# Reading a nanobody interface, mutation by mutation

The target is a bacterial protein annotated as an antibiotic biosynthesis monooxygenase, possibly just one domain of it.

Target sequence: MFCMIAVIFSSTRTPEDDAGYAAMAERMDDLARAQDGFVAVESVRDPATRRGITVSYWRDEASARAWRQVAEHLQAQTQGRERWYSEYSVTVAEVSRTHRFP

The binder is a nanobody, and both chains are numbered sequentially, without an antibody numbering scheme.

Starting design: QVQLQESGGGLVQAGGSLRLSCAASGRTDIIYSVGWFRQAPGKEREFVAAIILRYGITKYVDSVKGRFTISRDNSKNTVYLEMNSLKPEDTAVYYCGASLDKSGALDDPSSYDYWGQGTQVTVSS

Co-folded model of the target and the binder:
């Protein structure tokens, strides 16, 4: 039995290069969906505070770790960490249960 | 509405090649991804390959990596599956599906909203 893994990326955007960030975020979403073990992703960003949260769900820890390595590599290539974020955090958690409404 | 039409199936000897086409018509501007699936008699529909149209990012099932290539022709609204080094176990009806859903897994047939009618691929030994 696999424990599903949630990867939670919280960040605050700088005002720099909104169009470039949006394009990279789309590419990152598409790459995540193509990774082995991808389950789902949700993302929101508040335009007033520029604070955003992305939660991706993965079949197991190995798939979540593999994705994080890909994502870190791509962000380093674009130098986006310092340009696009004033702060961020990554939390990795085991999902113990899910409840949905309806 | 989206309509999908597969073509290019047929009979081929093991080691041979085929190229399948999935031509899309209708509201093709809303398609997020196109996937190829296959179904052999008595089996469930199995993921083969998918492409996300906006940046061309691809995914393959392990058993076809290095042998099959998915690609697209933006000007023709057509997605191709180039199948090389074919094996008898590749024999199946091949279906293309289109997904409008940006949140679903590429290898999950329930993520796909529209399907073609299928094209038969038969690989003889």
């Amino acid at each position: 039995m696999f424990c599903m893994i949630a990867v939670i990326f919280s960040s605050t955007r700088t005002p720099e290069d909104d169009a470039g960030y949006a394009a990279m975020a789309e590419r990152m979403d598409d790459l995540a969906r193509a990774q082995d073990g991808f389950v789902a992703v949700e993302s929101v960003r508040d335009p007033a505070t520029r604070r955003g949260i992305t939660v991706s769900y993965w079949r197991d820890e190995a798939s979540a770790r593999a994705w994080r390595q890909v994502a870190e590599h791509l962000q380093a290539q674009t130098q986006g960490r310092e340009r696009w974020y004033s702060e961020y955090s990554v939390t990795v958690a085991e999902v113990s249960r899910t409840h949905r409404f309806p | 509405q989206v309509q999908l039409q597969e073509s290019g199936g047929g009979l081929v000897q093991a080691g041979g090649s085929l190229r399948l086409s999935c031509a899309a018509s209708g509201r093709t501007d809303i398609i997020y991804s196109v996937g190829w699936f296959r179904q052999a008699p008595g089996k469930e529909r199995e993921f083969v390959a998918a492409i996300i149209l906006r940046y061309g990012i691809t995914k393959y099932v392990d058993s076809v990596k290095g042998r099959f290539t998915i690609s697209r022709d933006n000007s023709k609204n057509t997605v191709y599956l180039e199948m090389n080094s074919l094996k008898p176990e590749d024999t199946a009806v091949y279906y293309c599906g289109a997904s409008l859903d940006k949140s679903g897994a590429l290898d999950d047939p329930s993520s796909y909203d529209y399907w073609g009618q299928g094209t038969q691929v038969t690989v003889s030994s």

The site on the target runs along a helix, where charged E26, R27, D29, D30 and R33 mix with nonpolar A23, L31 and A34. It continues through loop residues Q35, D36 and F38 to strand residue V39. All structures and binding effects here are computed rather than measured, and may be mistaken.

Mutations are always in the binder. Each variant is compared with the reference, the best design up to that point.

## The end of the helix

We begin with K59N+S103E. In CDR2, K59 rests against target A34 and hydrogen-bonds to the backbone of target Q35, while S103 in CDR3 only grazes the target around R33 and F38 to V41. This variant is predicted to be a far worse binder than the starting design, which remains the reference. No reliable placement emerges. Asparagine may be too short to replace lysine, or the added negative charge may be unwelcome.

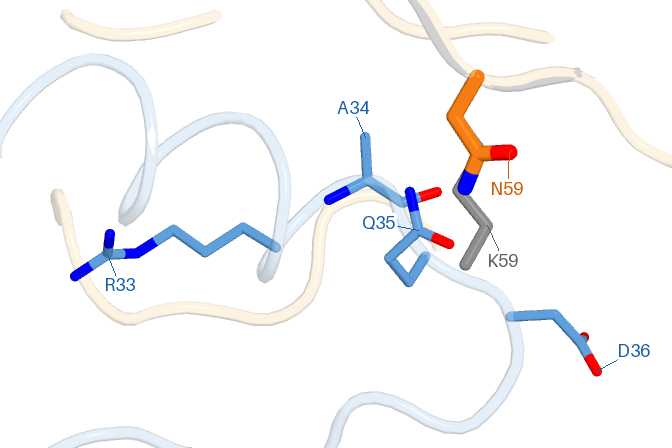
K59N overlaid on the reference pose near target R33, A34, Q35 and D36, with the old side chain gray, the new one orange and target residues blue. The close-ups each come from a single predicted structure, whose polar contacts are dashed; only those that persist from model to model count as bonds in the text.

## CDR2 along the helix

I52L alters a side chain that lies against target D30. It renders the binder stickier in the prediction and becomes the reference. Leucine touches both D30 and R33 of the target, perhaps because branching farther from the backbone extends its reach. Binder R54 and S103 gain hydrogen bonds to the target backbone at E26 and V41, and binder A105 meets target V39. Binder Y32 loses its bond to target D30 and its contact with R33.

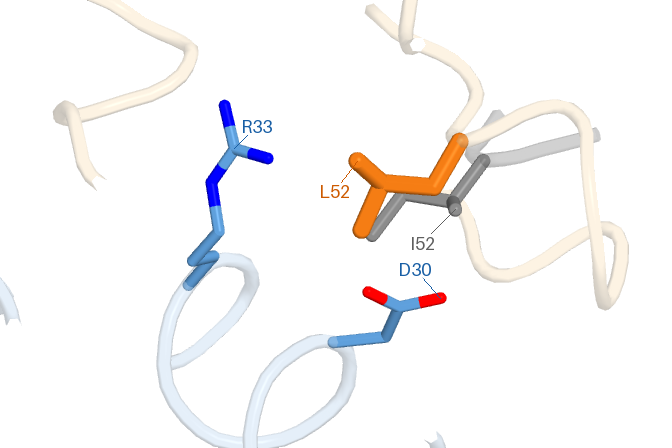
I52L with target D30 and R33.

T58A trims a residue that just brushes target A34. It yields a binder expected to grip about as firmly as the reference, and is not kept. Alanine brushes A34 too, although binder A105 loses its side-chain contact with target V39. Threonine probably contributes little here.

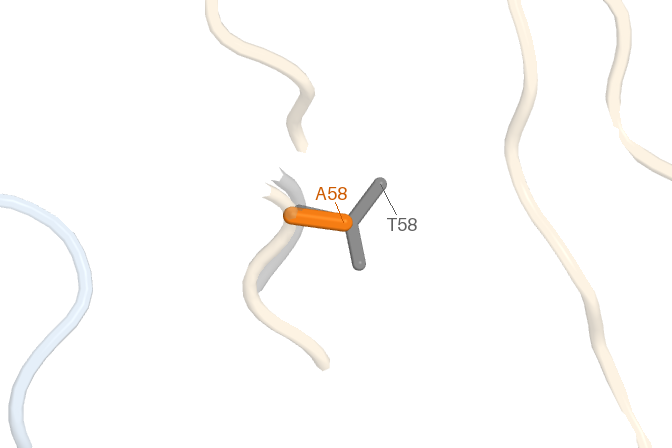
T58A, with no target residue close enough to draw.

I57A shortens a side chain that sits against target D30 and L31. With it, the binder is predicted to underperform the reference, so I57 stays. Alanine still touches D30 but no longer reaches L31, and binder K59 and S103 lose their bonds to the target backbone. The likely cost is lost hydrophobic contact with the target's leucine.

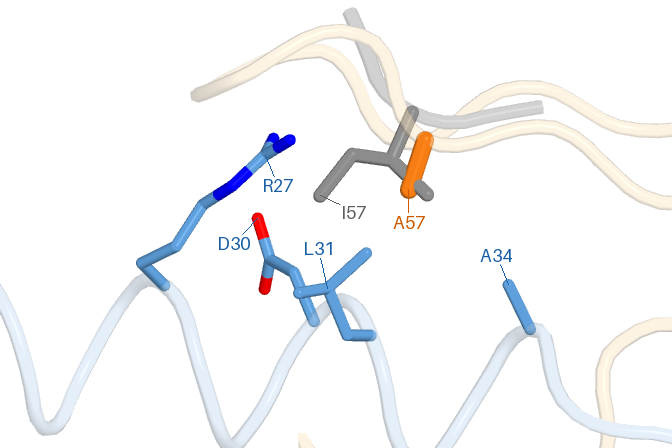
I57A with target R27, D30, L31 and A34.

L52P+I57N replaces both L52, which touches target D30 and R33, and I57, which touches target D30 and L31. This form performs far worse than the reference in the model and is dropped. It has no dependable pose. Proline could distort CDR2, and polar asparagine is a poor partner for leucine, but the two effects cannot be separated.

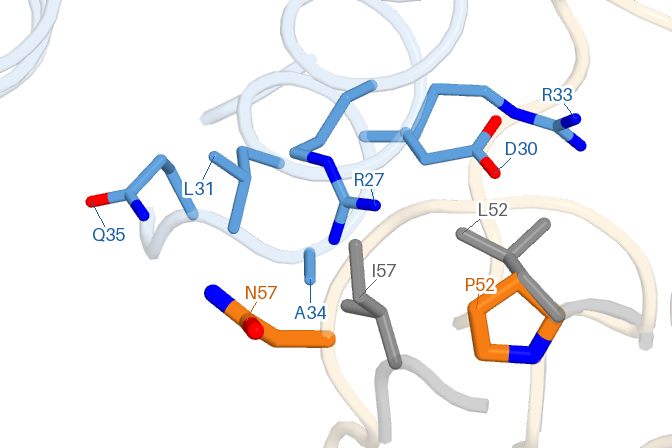
L52P+I57N overlaid on the reference pose near target R27, D30, L31, R33, A34 and Q35.

I57L+L106P changes the same isoleucine along with L106, a CDR3 residue lying against target R33 and A34. Under this pair the predicted interface weakens, and the reference stands. L57 still touches target D30 and L31, but P106 retains only R33. Binder Y32 regains its contacts while L52 and R54 lose some. Uncovering target A34 may matter, though either mutation could be responsible.

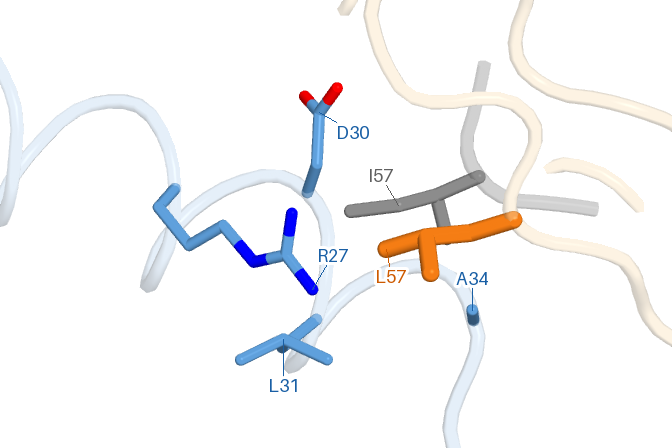
I57L with target R27, D30, L31 and A34.

## The acidic patch and the strand

R54K swaps one positive residue for another. The arginine forms salt bridges with target E26 and D30 and hydrogen-bonds to the E26 backbone. The variant is predicted to be about as good a binder as the reference and is not adopted. Lysine keeps only the E26 salt bridge, which suggests that arginine's other contacts are dispensable.

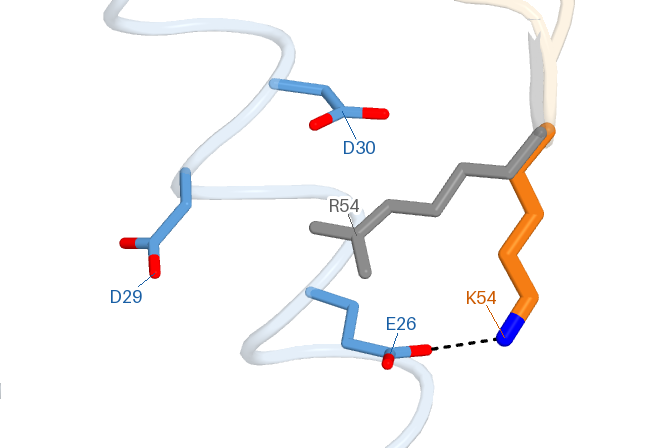
R54K with target E26, D29 and D30.

A105W enlarges a CDR3 residue that touches target V39 and pairs with it backbone to backbone. The mutation makes the modelled binder stickier and enters the reference. Tryptophan still hydrogen-bonds to the V39 backbone and now lies against target F38, where burying aromatic surface plausibly helps.

Elsewhere, binder Y32 bonds to target D30 again, and binder K102 forms a salt bridge with target D29, though close to positive R33. Binder L52 loses target R33, and R54 and K59 lose their bonds to the target backbone.

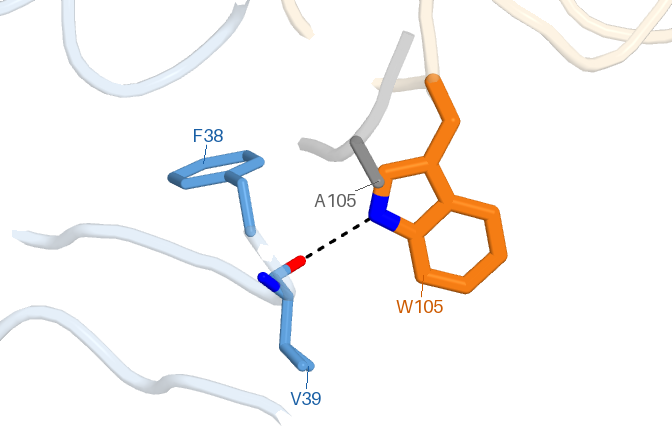
A105W with target F38 and V39.

L52H+R54Y replaces the leucine against target D30 and the arginine bridging target E26 and D30. It yields a binder expected to grip far less firmly, and is discarded. The model cannot place it with confidence. Tyrosine cannot form the salt bridges and histidine may fit poorly, so either could contribute.

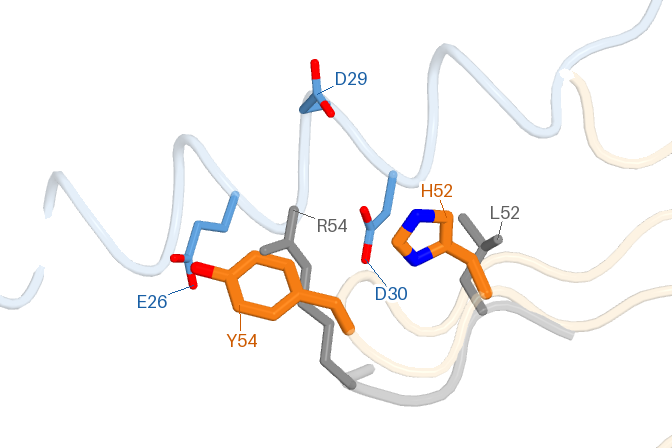
L52H+R54Y overlaid on the reference pose near target E26, D29 and D30.

R54Y+T58R replaces that bridging arginine and puts one at position 58, where threonine only skims target A34. With both included, the binder is predicted to fall far short of the reference, which stays. Again the pose is uncertain. R54Y is common to this variant and the previous one, making the lost charge beside target E26 a suspect, though it is never tested alone.

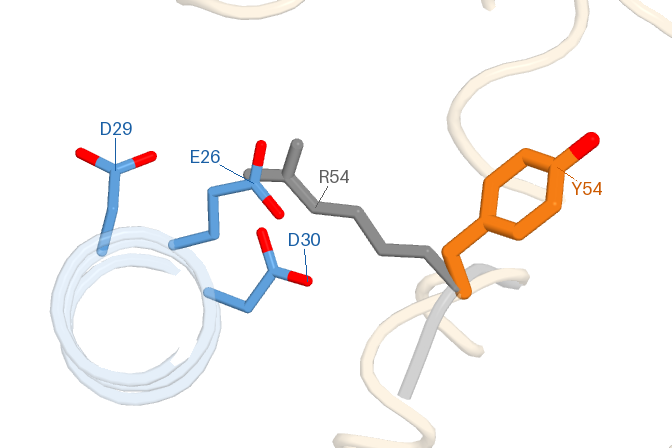
R54Y overlaid on the reference pose near target E26, D29 and D30.

R54K+S103K places lysines at the same bridging position and at S103, which now has no consistent contact with the target. This form performs better than the reference in the prediction, and both mutations are carried forward. K54 touches target E26 and keeps that salt bridge, K103 finds no lasting partner, and binder W105 adds contact with target V39.

The contacts do not clearly explain the gain. Extra positive charge may suit this acidic site, but R54K was tested alone only before A105W, so S103K cannot be given the credit.

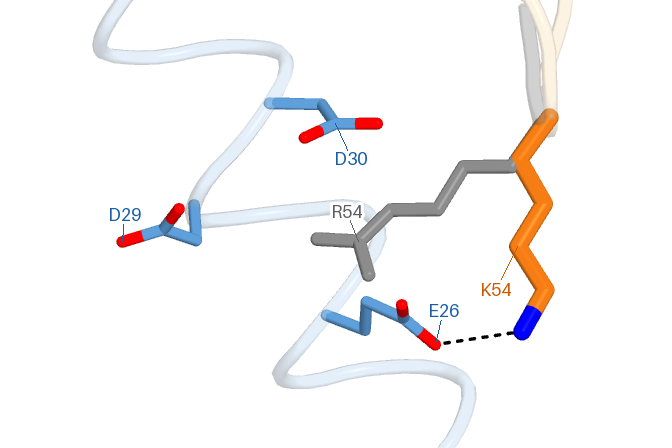
R54K with target E26, D29 and D30.

## Side chains facing the helix

I57M+L106Y changes the residues covering target D30 and L31 (I57) and target A34 (L106). Under these mutations the computed interface becomes far weaker, and neither is kept. No convincing arrangement is found. Flexible methionine may fit less snugly, or tyrosine may crowd the helix.

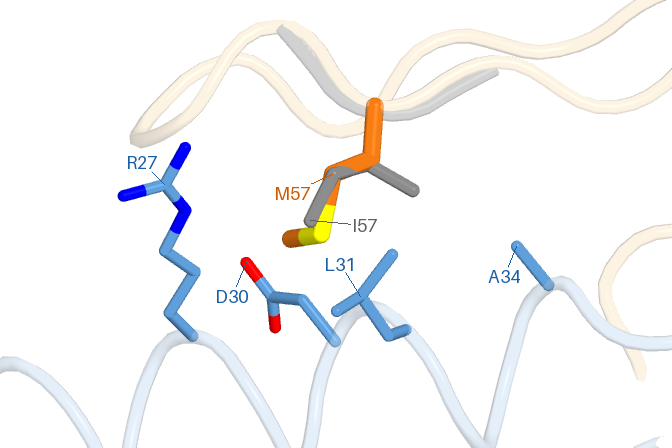
I57M overlaid on the reference pose near target R27, D30, L31 and A34.

Y55K replaces a tyrosine that hydrogen-bonds to target E26 and lies against E26 and R27. The variant is predicted to be a far worse binder, so Y55 remains. Its placement is unresolved. Lysine could in principle pair with E26, but it gives up the ring's flat surface and may be repelled by R27. Positive charge does not seem to help everywhere.

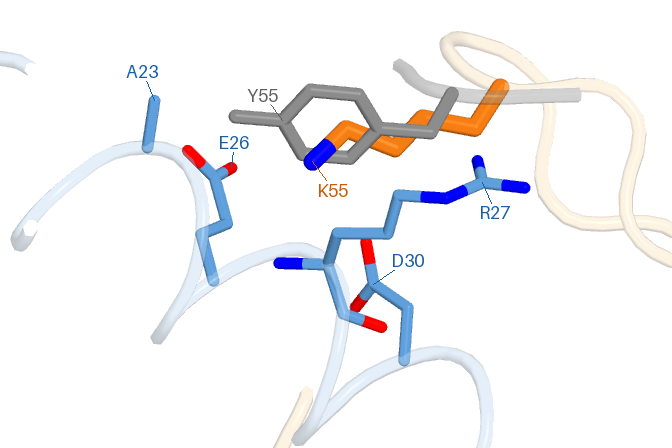
Y55K overlaid on the reference pose near target A23, E26, R27 and D30.

I57L, now alone, rearranges the side chain that meets target D30 and L31. It renders the binder far less sticky in the model and is not retained. No trustworthy pose results, although L57 kept both contacts alongside L106P in an earlier background. Isoleucine's shape probably matters as well as its hydrophobicity, to a degree that may depend on the surrounding sequence.

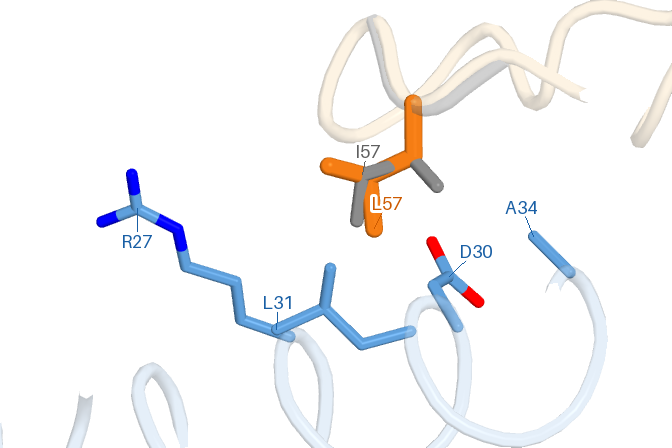
I57L overlaid on the reference pose near target R27, D30, L31 and A34.

K54E reverses the charge of the residue paired with target E26. It yields a binder expected to grip far less firmly, and K54 stays. The complex cannot be modelled reliably. Glutamate would face both E26 and D30 of the target, likely turning attraction into repulsion.

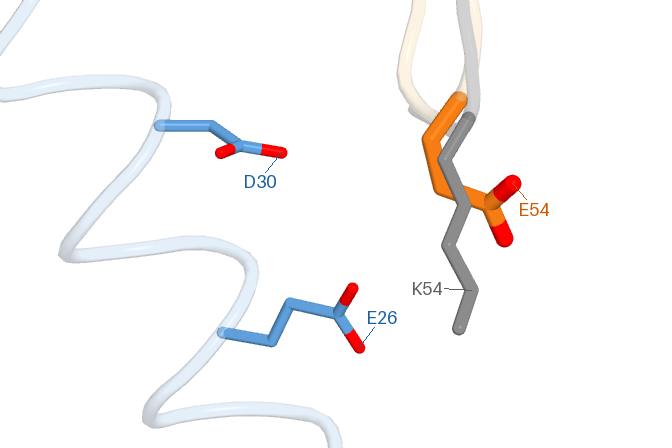
K54E overlaid on the reference pose near target E26 and D30.

L52G removes the side chain resting against target D30. With glycine here, the binder is predicted to underperform the reference by a wide margin, so leucine is kept. No credible pose is found. Glycine probably leaves a gap and makes CDR2 more flexible.

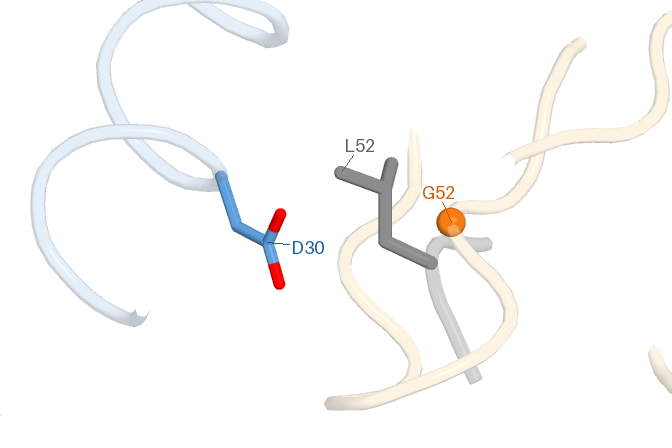
L52G overlaid on the reference pose near target D30.

## The whole interface

The best design carries I52L+R54K+S103K+A105W. It is predicted to bind far better than the starting design, and its interface is modelled with confidence.

Final design: QVQLQESGGGLVQAGGSLRLSCAASGRTDIIYSVGWFRQAPGKEREFVAAILLKYGITKYVDSVKGRFTISRDNSKNTVYLEMNSLKPEDTAVYYCGASLDKKGWLDDPSSYDYWGQGTQVTVSS

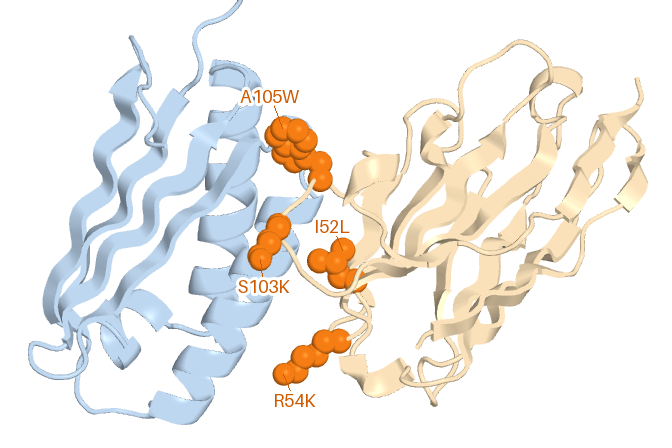
The final complex, with the target pale blue, the binder pale orange and the side chains that differ from the start as orange spheres.

Along the helix, the predictions favor leucine at binder position 52 against target D30, and isoleucine at 57 against target D30 and L31. They favor a positive residue at 54, lysine or arginine, for target E26, and tyrosine at 55 across target E26 and R27. Beyond the helix, they favor tryptophan at 105 against target F38 and V39.

Binder K59 and L106 cover target A34 and seem worth keeping, although neither is changed alone. Binder Y32, K102 and framework K65 pair with target D30, D29 and D36 respectively, but their importance is untested. Position 58 tolerates alanine, and lysine at 103 is favored only as part of a pair.

The predictions argue against glycine at 52, alanine or leucine at 57, glutamate at 54 and lysine at 55. Overall, they favor positive charge aimed at the target's acidic residues, supported by closely fitting nonpolar and aromatic side chains.